Variants of a minibinder against a Campylobacter exporting protein

The starting design was a 71-residue minibinder modelled against an exporting protein from Campylobacter. Every structure and effect reported here came from computed predictions, not measurements.

Target sequence: MSRVLWLLLLSFFSLNAAGLNFEYAKKFELKKDEKAYVFITDRRDGIEDIFEFSWTLFDNTNMVLHTKFRKYPRQIVLSLRRGLELYKQIVLPHLRKEIEGEVMLYLEFKDFKKGIGTFMVYIDDNVKRVNVRFEPNVGDE

Starting binder sequence: DESGTLESEYGIYKYEATADPRQPDYKTLILRITLNDGTKYELYGDIPKDEDVDDDEIIEFGDDVVKLVQQ

Computed backbone of the complex, before any changes:
């Protein structure tokens, strides 16, 4: 009977990203063309960088996003197909002395319902090199 | 690490899948689409380290993106 196979598949709904340490996490729920902003301030020099993104097209599986970081725009595609839902951006590189870790931004496409794309942004900043602020900040309420 | 360059009727699809030291069970897939008119798109994701990149799946995915952006 095929029901045993389905039960085994149900036991693997999601994998924990336990190998990654996220100092910041934010959910964004965006309509088409709505922008999300991640303001990242380097604690050493106070310089603020902005990662922004929006989506423009979705075909039930694939999502076209427009991102910009430090004036460099990209057209990226994320998908609900397993393994194609995550974009990675180096924010601050690893230093040679190894006492300052790399700062990474992860953008994950989670779901799409009723014209609203759901995204997660995570920032891995294990040595606390940055302060982070999100806009819009609606999900914090 | 895997890479390839694939031709389609819509343009050139180049992919690479490389190790991710922060996620040891995965490799990062990057697919770069250059359409015949020069327009470029990038696709990003993770695939399990054990999973090979299938050229036919890359073509299918690239063609789906082309159909989406040209609607």
């Amino acid at each position: 009977m095929s029901r045993v196979l389905w039960l085994l598949l149900l036991s693997f709904f999601s994998l924990n990203a336990a190998g990654l340490n996220f100092e910041y996490a934010k959910k964004f729920e965006l309509k088409k063309d709505e922008k999300a902003y991640v303001f990242i301030t380097d604690r050493r020099d106070g310089i603020e960088d902005i990662f922004e993104f929006s989506w423009t097209l979705f075909d039930n599986t694939n999502m076209v996003l427009h991102t910009k970081f430090r004036k460099y725009p990209r057209q990226i595609v994320l998908s609900l197909r397993r393994g194609l839902e995550l974009y990675k951006q180096i924010v601050l590189p690893h230093l040679r002395k190894e006492i300052e870790g790399e700062v990474m931004l992860y953008l994950e496409f989670k779901d799409f319902k009723k014209g609203i794309g759901t995204f997660m942004v995570y920032i891995d900043d294990n040595v606390k090199r940055v302060n982070v602020r999100f806009e819009p900040n609606v999900g914090d309420e | 690490d895997e890479s390839g360059t694939l031709e389609s009727e819509y343009g050139i699809y180049k992919y690479e899948a490389t190790a991710d030291p922060r996620q040891p069970d995965y490799k990062t897939l990057i697919l770069r689409i250059t359409l015949n008119d020069g327009t470029k798109y990038e696709l990003y994701g993770d695939i399990p380290k054990d999973e090979d990149v299938d050229d036919d799946e890359i073509i299918e995915f690239g063609d789906d993106v082309v159909k989406l952006v040209q609607q």

The binder's fourth strand lay alongside a target strand, making backbone hydrogen bonds to target Q75 and V77 and, farther on, to the loop residue G83. The binder's helix covered a neighboring patch that included target L57, V64 and V77. Salt bridges tied the binder to target R74, R81, K88, E102 and D124. This design was the first incumbent, meaning the best so far, and each mutation was made in the incumbent binder and compared with it.

Y41F removed the hydroxyl from a fourth-strand tyrosine that rested against target V64 and Q75. The variant was predicted to be the weaker binder. It had no reliable placement on the target. The hydroxyl may have mattered, although the tyrosine's contacts did not show why.

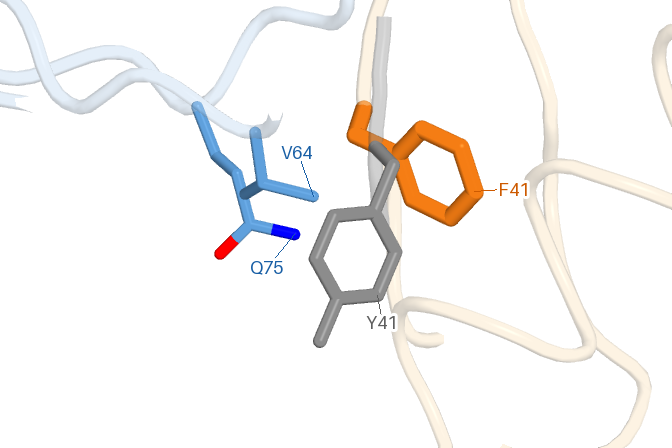
Y41F beside target V64 and Q75, with the old side chain in gray, the new one in orange and target residues in blue. The close-ups each come from a single predicted structure, whose polar contacts are dashed; the text follows the consensus of the predictions, so the two can differ.

P48I replaced a fourth-strand proline that had no consistent contact with the target. Calculations indicated that it disfavored complex formation. The binding arrangement became uncertain. Proline restricts the backbone, so it may have helped shape this part of the binder.

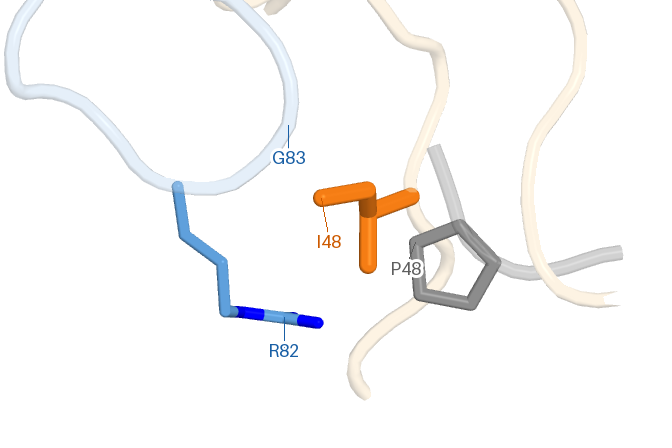
P48I overlaid on the incumbent's pose, near target R82 and G83.

R22N shortened a loop arginine that formed salt bridges with target E102 and D124, hydrogen-bonded to the E102 backbone and leaned on M104. Modelling suggested that the mutation loosened binding. No dependable complex emerged. Asparagine has neither the charge nor the reach of arginine, and probably could not sustain that network.

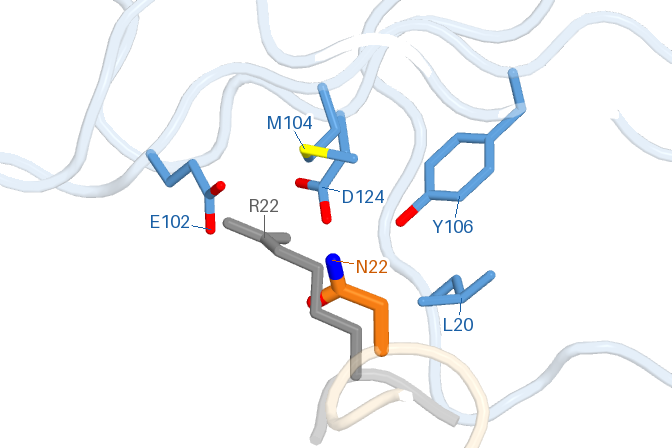
R22N overlaid on the incumbent's pose, with target E102, M104 and D124.

D64Y put an aromatic ring in place of a helix aspartate that paired with target R81. It was a predicted setback for binding. The variant could not be positioned with confidence, and losing the salt bridge was a plausible cause.

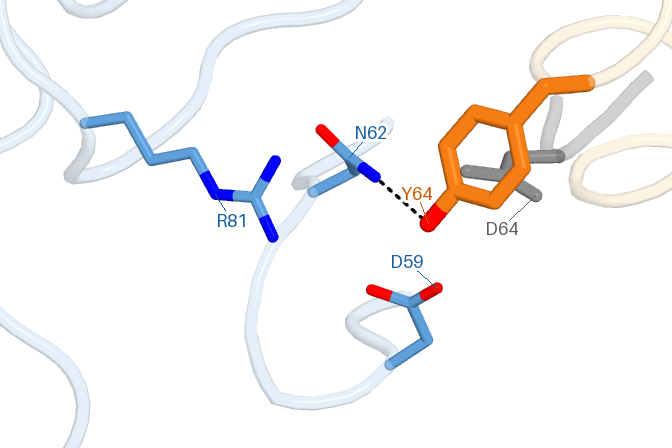
D64Y with target D59, N62 and R81.

I47H changed a fourth-strand isoleucine that made no persistent target contact. The computed effect was to reduce affinity. No well-defined pose remained, and interface contacts offered no explanation. A polar ring may have disturbed the binder's own packing.

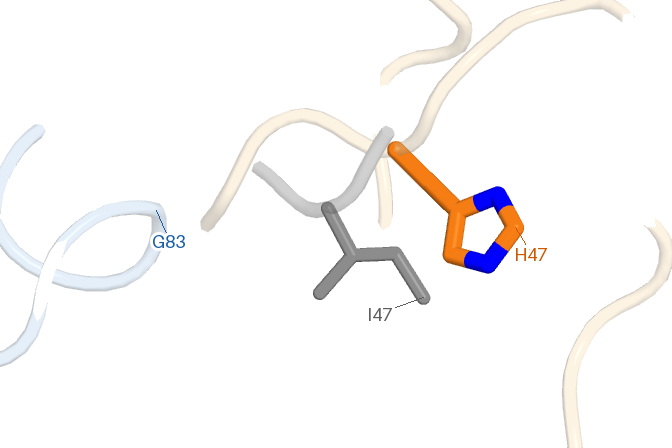
I47H near target G83.

L68F enlarged a helix leucine nestled among target L57, F58, D59, N62 and V64. For this binder, it was predicted to be about neutral, and leucine stayed. The ring reached target M63 and V77 but left F58, while binder Y44 lost contact with target I76. The gains and losses may have cancelled.

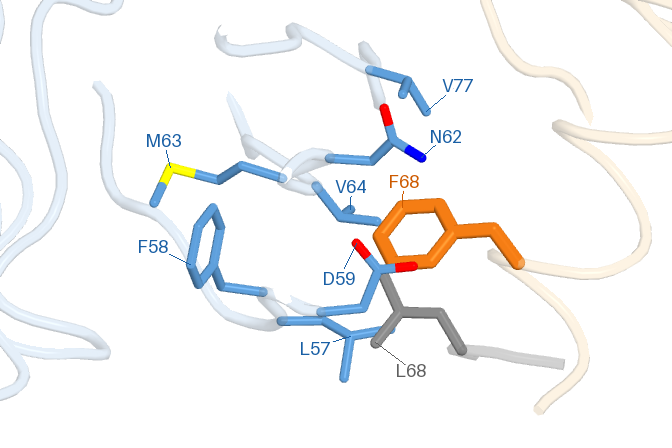
L68F among target L57, F58, M63, V64 and V77.

L68Y placed tyrosine at the same position, where leucine covered the patch around target L57 and V64. Built from the incumbent, this variant was computed to bind more weakly. Its placement was unreliable. Since phenylalanine had been tolerated, the added hydroxyl was the likely difficulty, through either its bulk or the cost of burying a polar group.

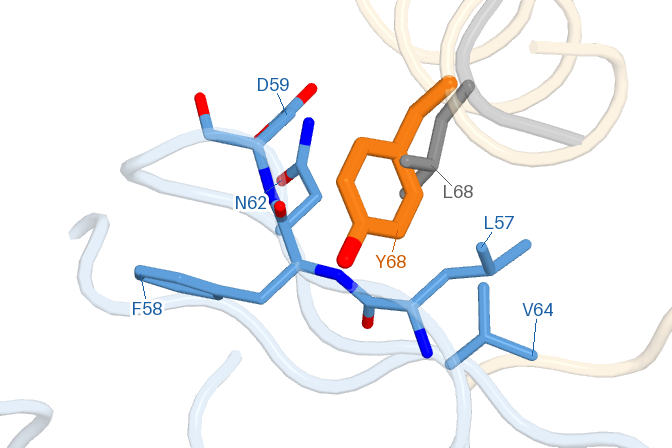
L68Y overlaid on the incumbent's pose, with target L57, F58, D59, N62 and V64.

K40I replaced a fourth-strand lysine whose backbone hydrogen-bonded to target Q75. Calculations indicated that it favored complex formation, and the variant became the incumbent. The backbone bond persisted, and neighboring binder Y41 gained contact with target V77. Isoleucine branches close to the backbone and suits strands, so it may have steadied this segment without adding a side-chain contact of its own.

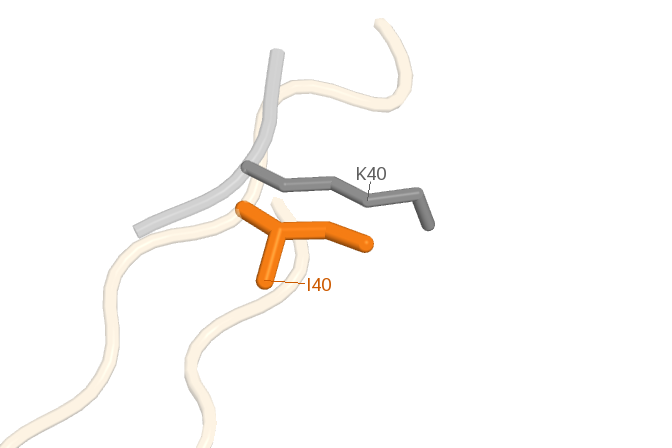
K40I, with no target residue close enough to be drawn.

F61L trimmed a helix phenylalanine that lay against target L84. The modelled complex suggested much tighter binding, and the mutation was carried forward with K40I. The leucine only grazed L84, so direct contact did not explain the large gain. Perhaps the smaller side chain let the helix and strand settle more comfortably against the target.

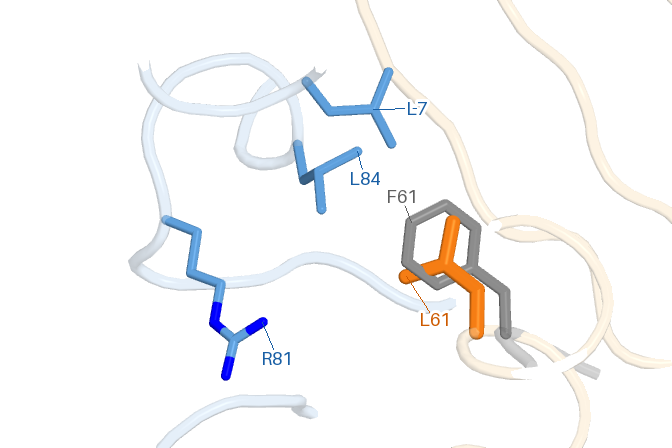
F61L with target L7, R81 and L84.

L68K brought a positive charge to the helix position that sat against target L57, F58 and V64. Introduced into this binder, it was a large predicted setback. No trustworthy pose was obtained. Burying a charge in this patch was probably costly, even with acidic target D59 nearby.

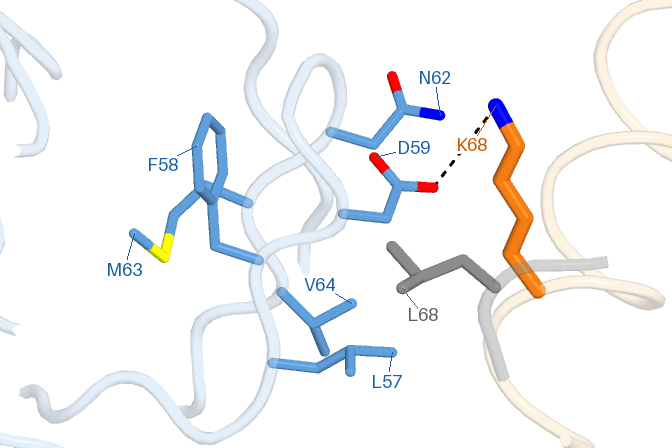
L68K among target L57, F58, D59, N62, M63 and V64.

Y44W enlarged a fourth-strand tyrosine that touched target I76 and Y87 and, in the incumbent, shared a backbone hydrogen bond with V77. The mutation was predicted to enhance affinity, and it joined K40I and F61L in the incumbent. Tryptophan kept those interactions and also pressed against target K88. Its broader ring probably covered more surface, perhaps including the hydrocarbon portion of that lysine.

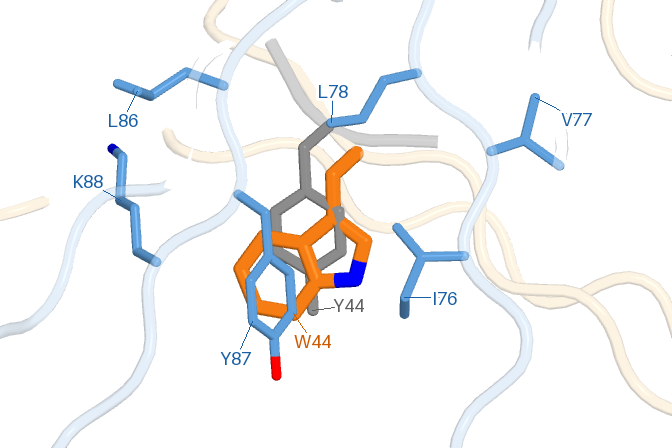
Y44W with target I76, V77, Y87 and K88.

D46Y replaced a fourth-strand aspartate that made a salt bridge with target K88 and a backbone hydrogen bond with G83. It was predicted to hinder binding and was dropped. The backbone bond survived, the tyrosine met target F13 and L86, and binder E57 came against target R3. The salt bridge was gone, however, and the added packing apparently did not compensate.

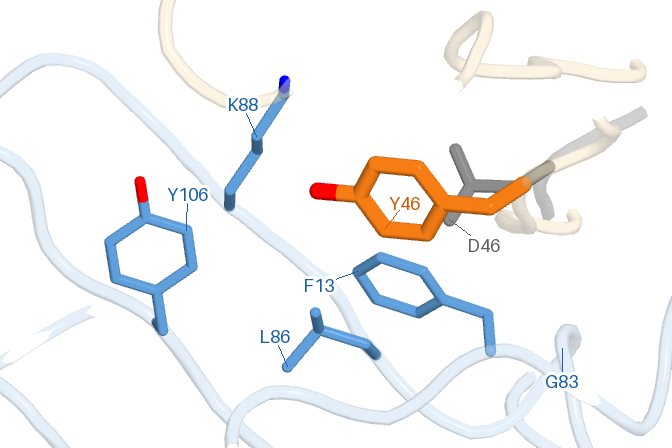
D46Y with target F13, G83, L86 and K88.

T39K lengthened a fourth-strand threonine that only brushed target Q75. The variant was computed to be neither clearly stronger nor weaker, so the incumbent stood. Lysine found no lasting partner on the target, although binder L68 picked up a contact with target M63. Position 39 seemed too peripheral for this exchange to matter.

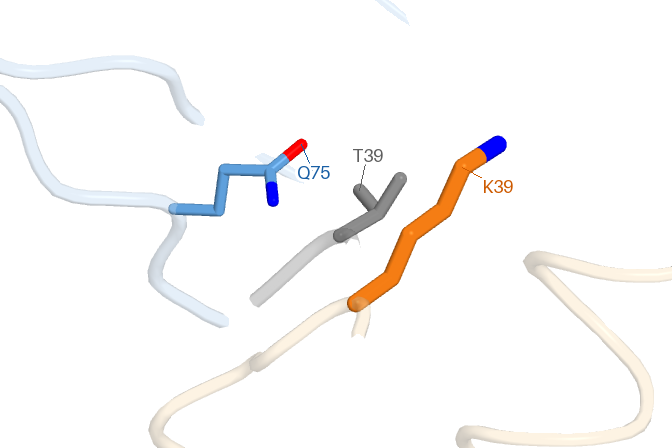
T39K near target Q75.

Q23L exchanged a loop glutamine, hydrogen-bonded to target K88 in the incumbent, for a nonpolar residue. Calculations indicated that it was roughly neutral toward complex formation, and it was not kept. Leucine gave up the hydrogen bond and rested on target L20 instead, which may have been an even trade.

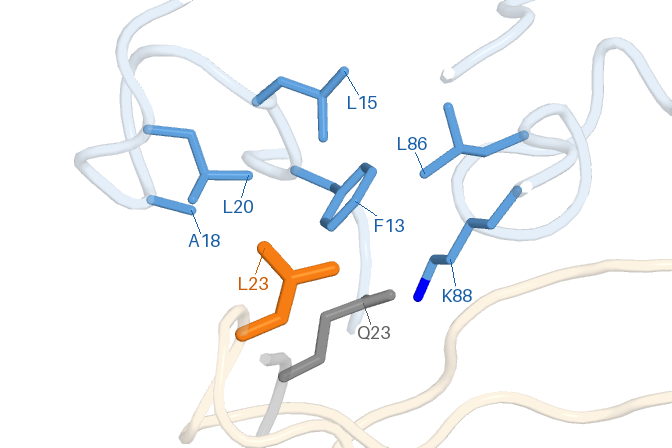
Q23L with target L20, L86 and K88.

L68N put a small polar amide in place of the helix leucine that contacted target L57, F58, D59, N62 and V64. The modelled complex suggested much looser binding, and leucine was retained. Asparagine still touched L57 and D59 and hydrogen-bonded to the N62 backbone, but lost F58 and V64. The binder also shifted, and its P48 met target S11. The new hydrogen bond appeared to be a poor substitute for nonpolar coverage.

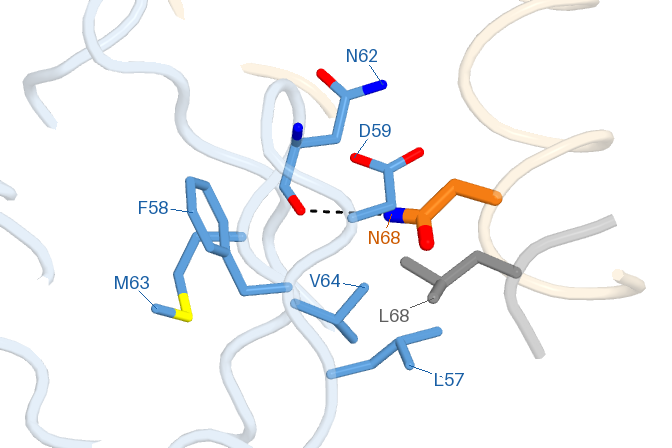
L68N among target L57, F58, D59, N62 and V64.

D46Q removed the charge from the fourth-strand aspartate that paired with target K88 and bonded through its backbone to G83. For this binder, it was predicted to make little difference, and aspartate stayed. Glutamine preserved the backbone bond and hydrogen-bonded to K88. Taken with D46Y, this suggested that a polar partner for K88 mattered more here than a full negative charge.

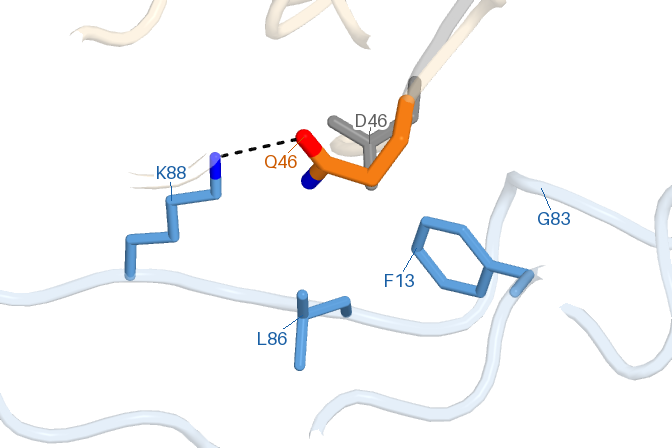
D46Q with target F13, G83, L86 and K88.

The best design in the series carried K40I, F61L and Y44W. It ranked far above the start in predicted binding, and its interface was modelled with confidence.

Final binder sequence: DESGTLESEYGIYKYEATADPRQPDYKTLILRITLNDGTIYELWGDIPKDEDVDDDEIIELGDDVVKLVQQ

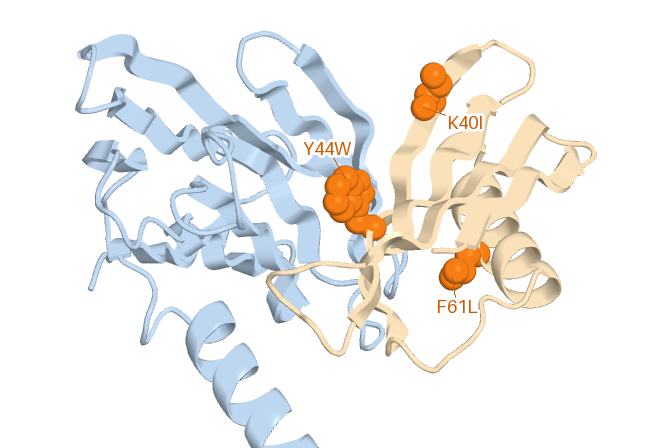
The whole final complex, with the target in pale blue, the binder in pale orange and the side chains that differ from the start as orange spheres.

Against this target, the predictions favored a binder strand whose backbone bonded to target Q75, V77 and G83. Along that strand, they preferred isoleucine to lysine at 40, tyrosine to phenylalanine at 41, and the broad ring of tryptophan at 44 against target I76, Y87 and K88. Position 46 did best with a polar partner for target K88, either aspartate or glutamine. Binder E42 paired with target R74, and binder L43 and V65 covered target V77, though none of these was varied.

On the helix, the predictions favored a nonpolar side chain at 68, leucine or phenylalanine, and strongly preferred leucine to phenylalanine at 61. In the loop, they favored a long, positive arginine at 22 facing target E102 and D124. Binder positions 23 and 39 tolerated the single substitution tried at each. The changes to avoid, by these predictions, were polar or charged groups at 68, tyrosine in place of the aspartates at 46 and 64, and I47H and P48I, which were costly even though the original residues had no steady hold on the target.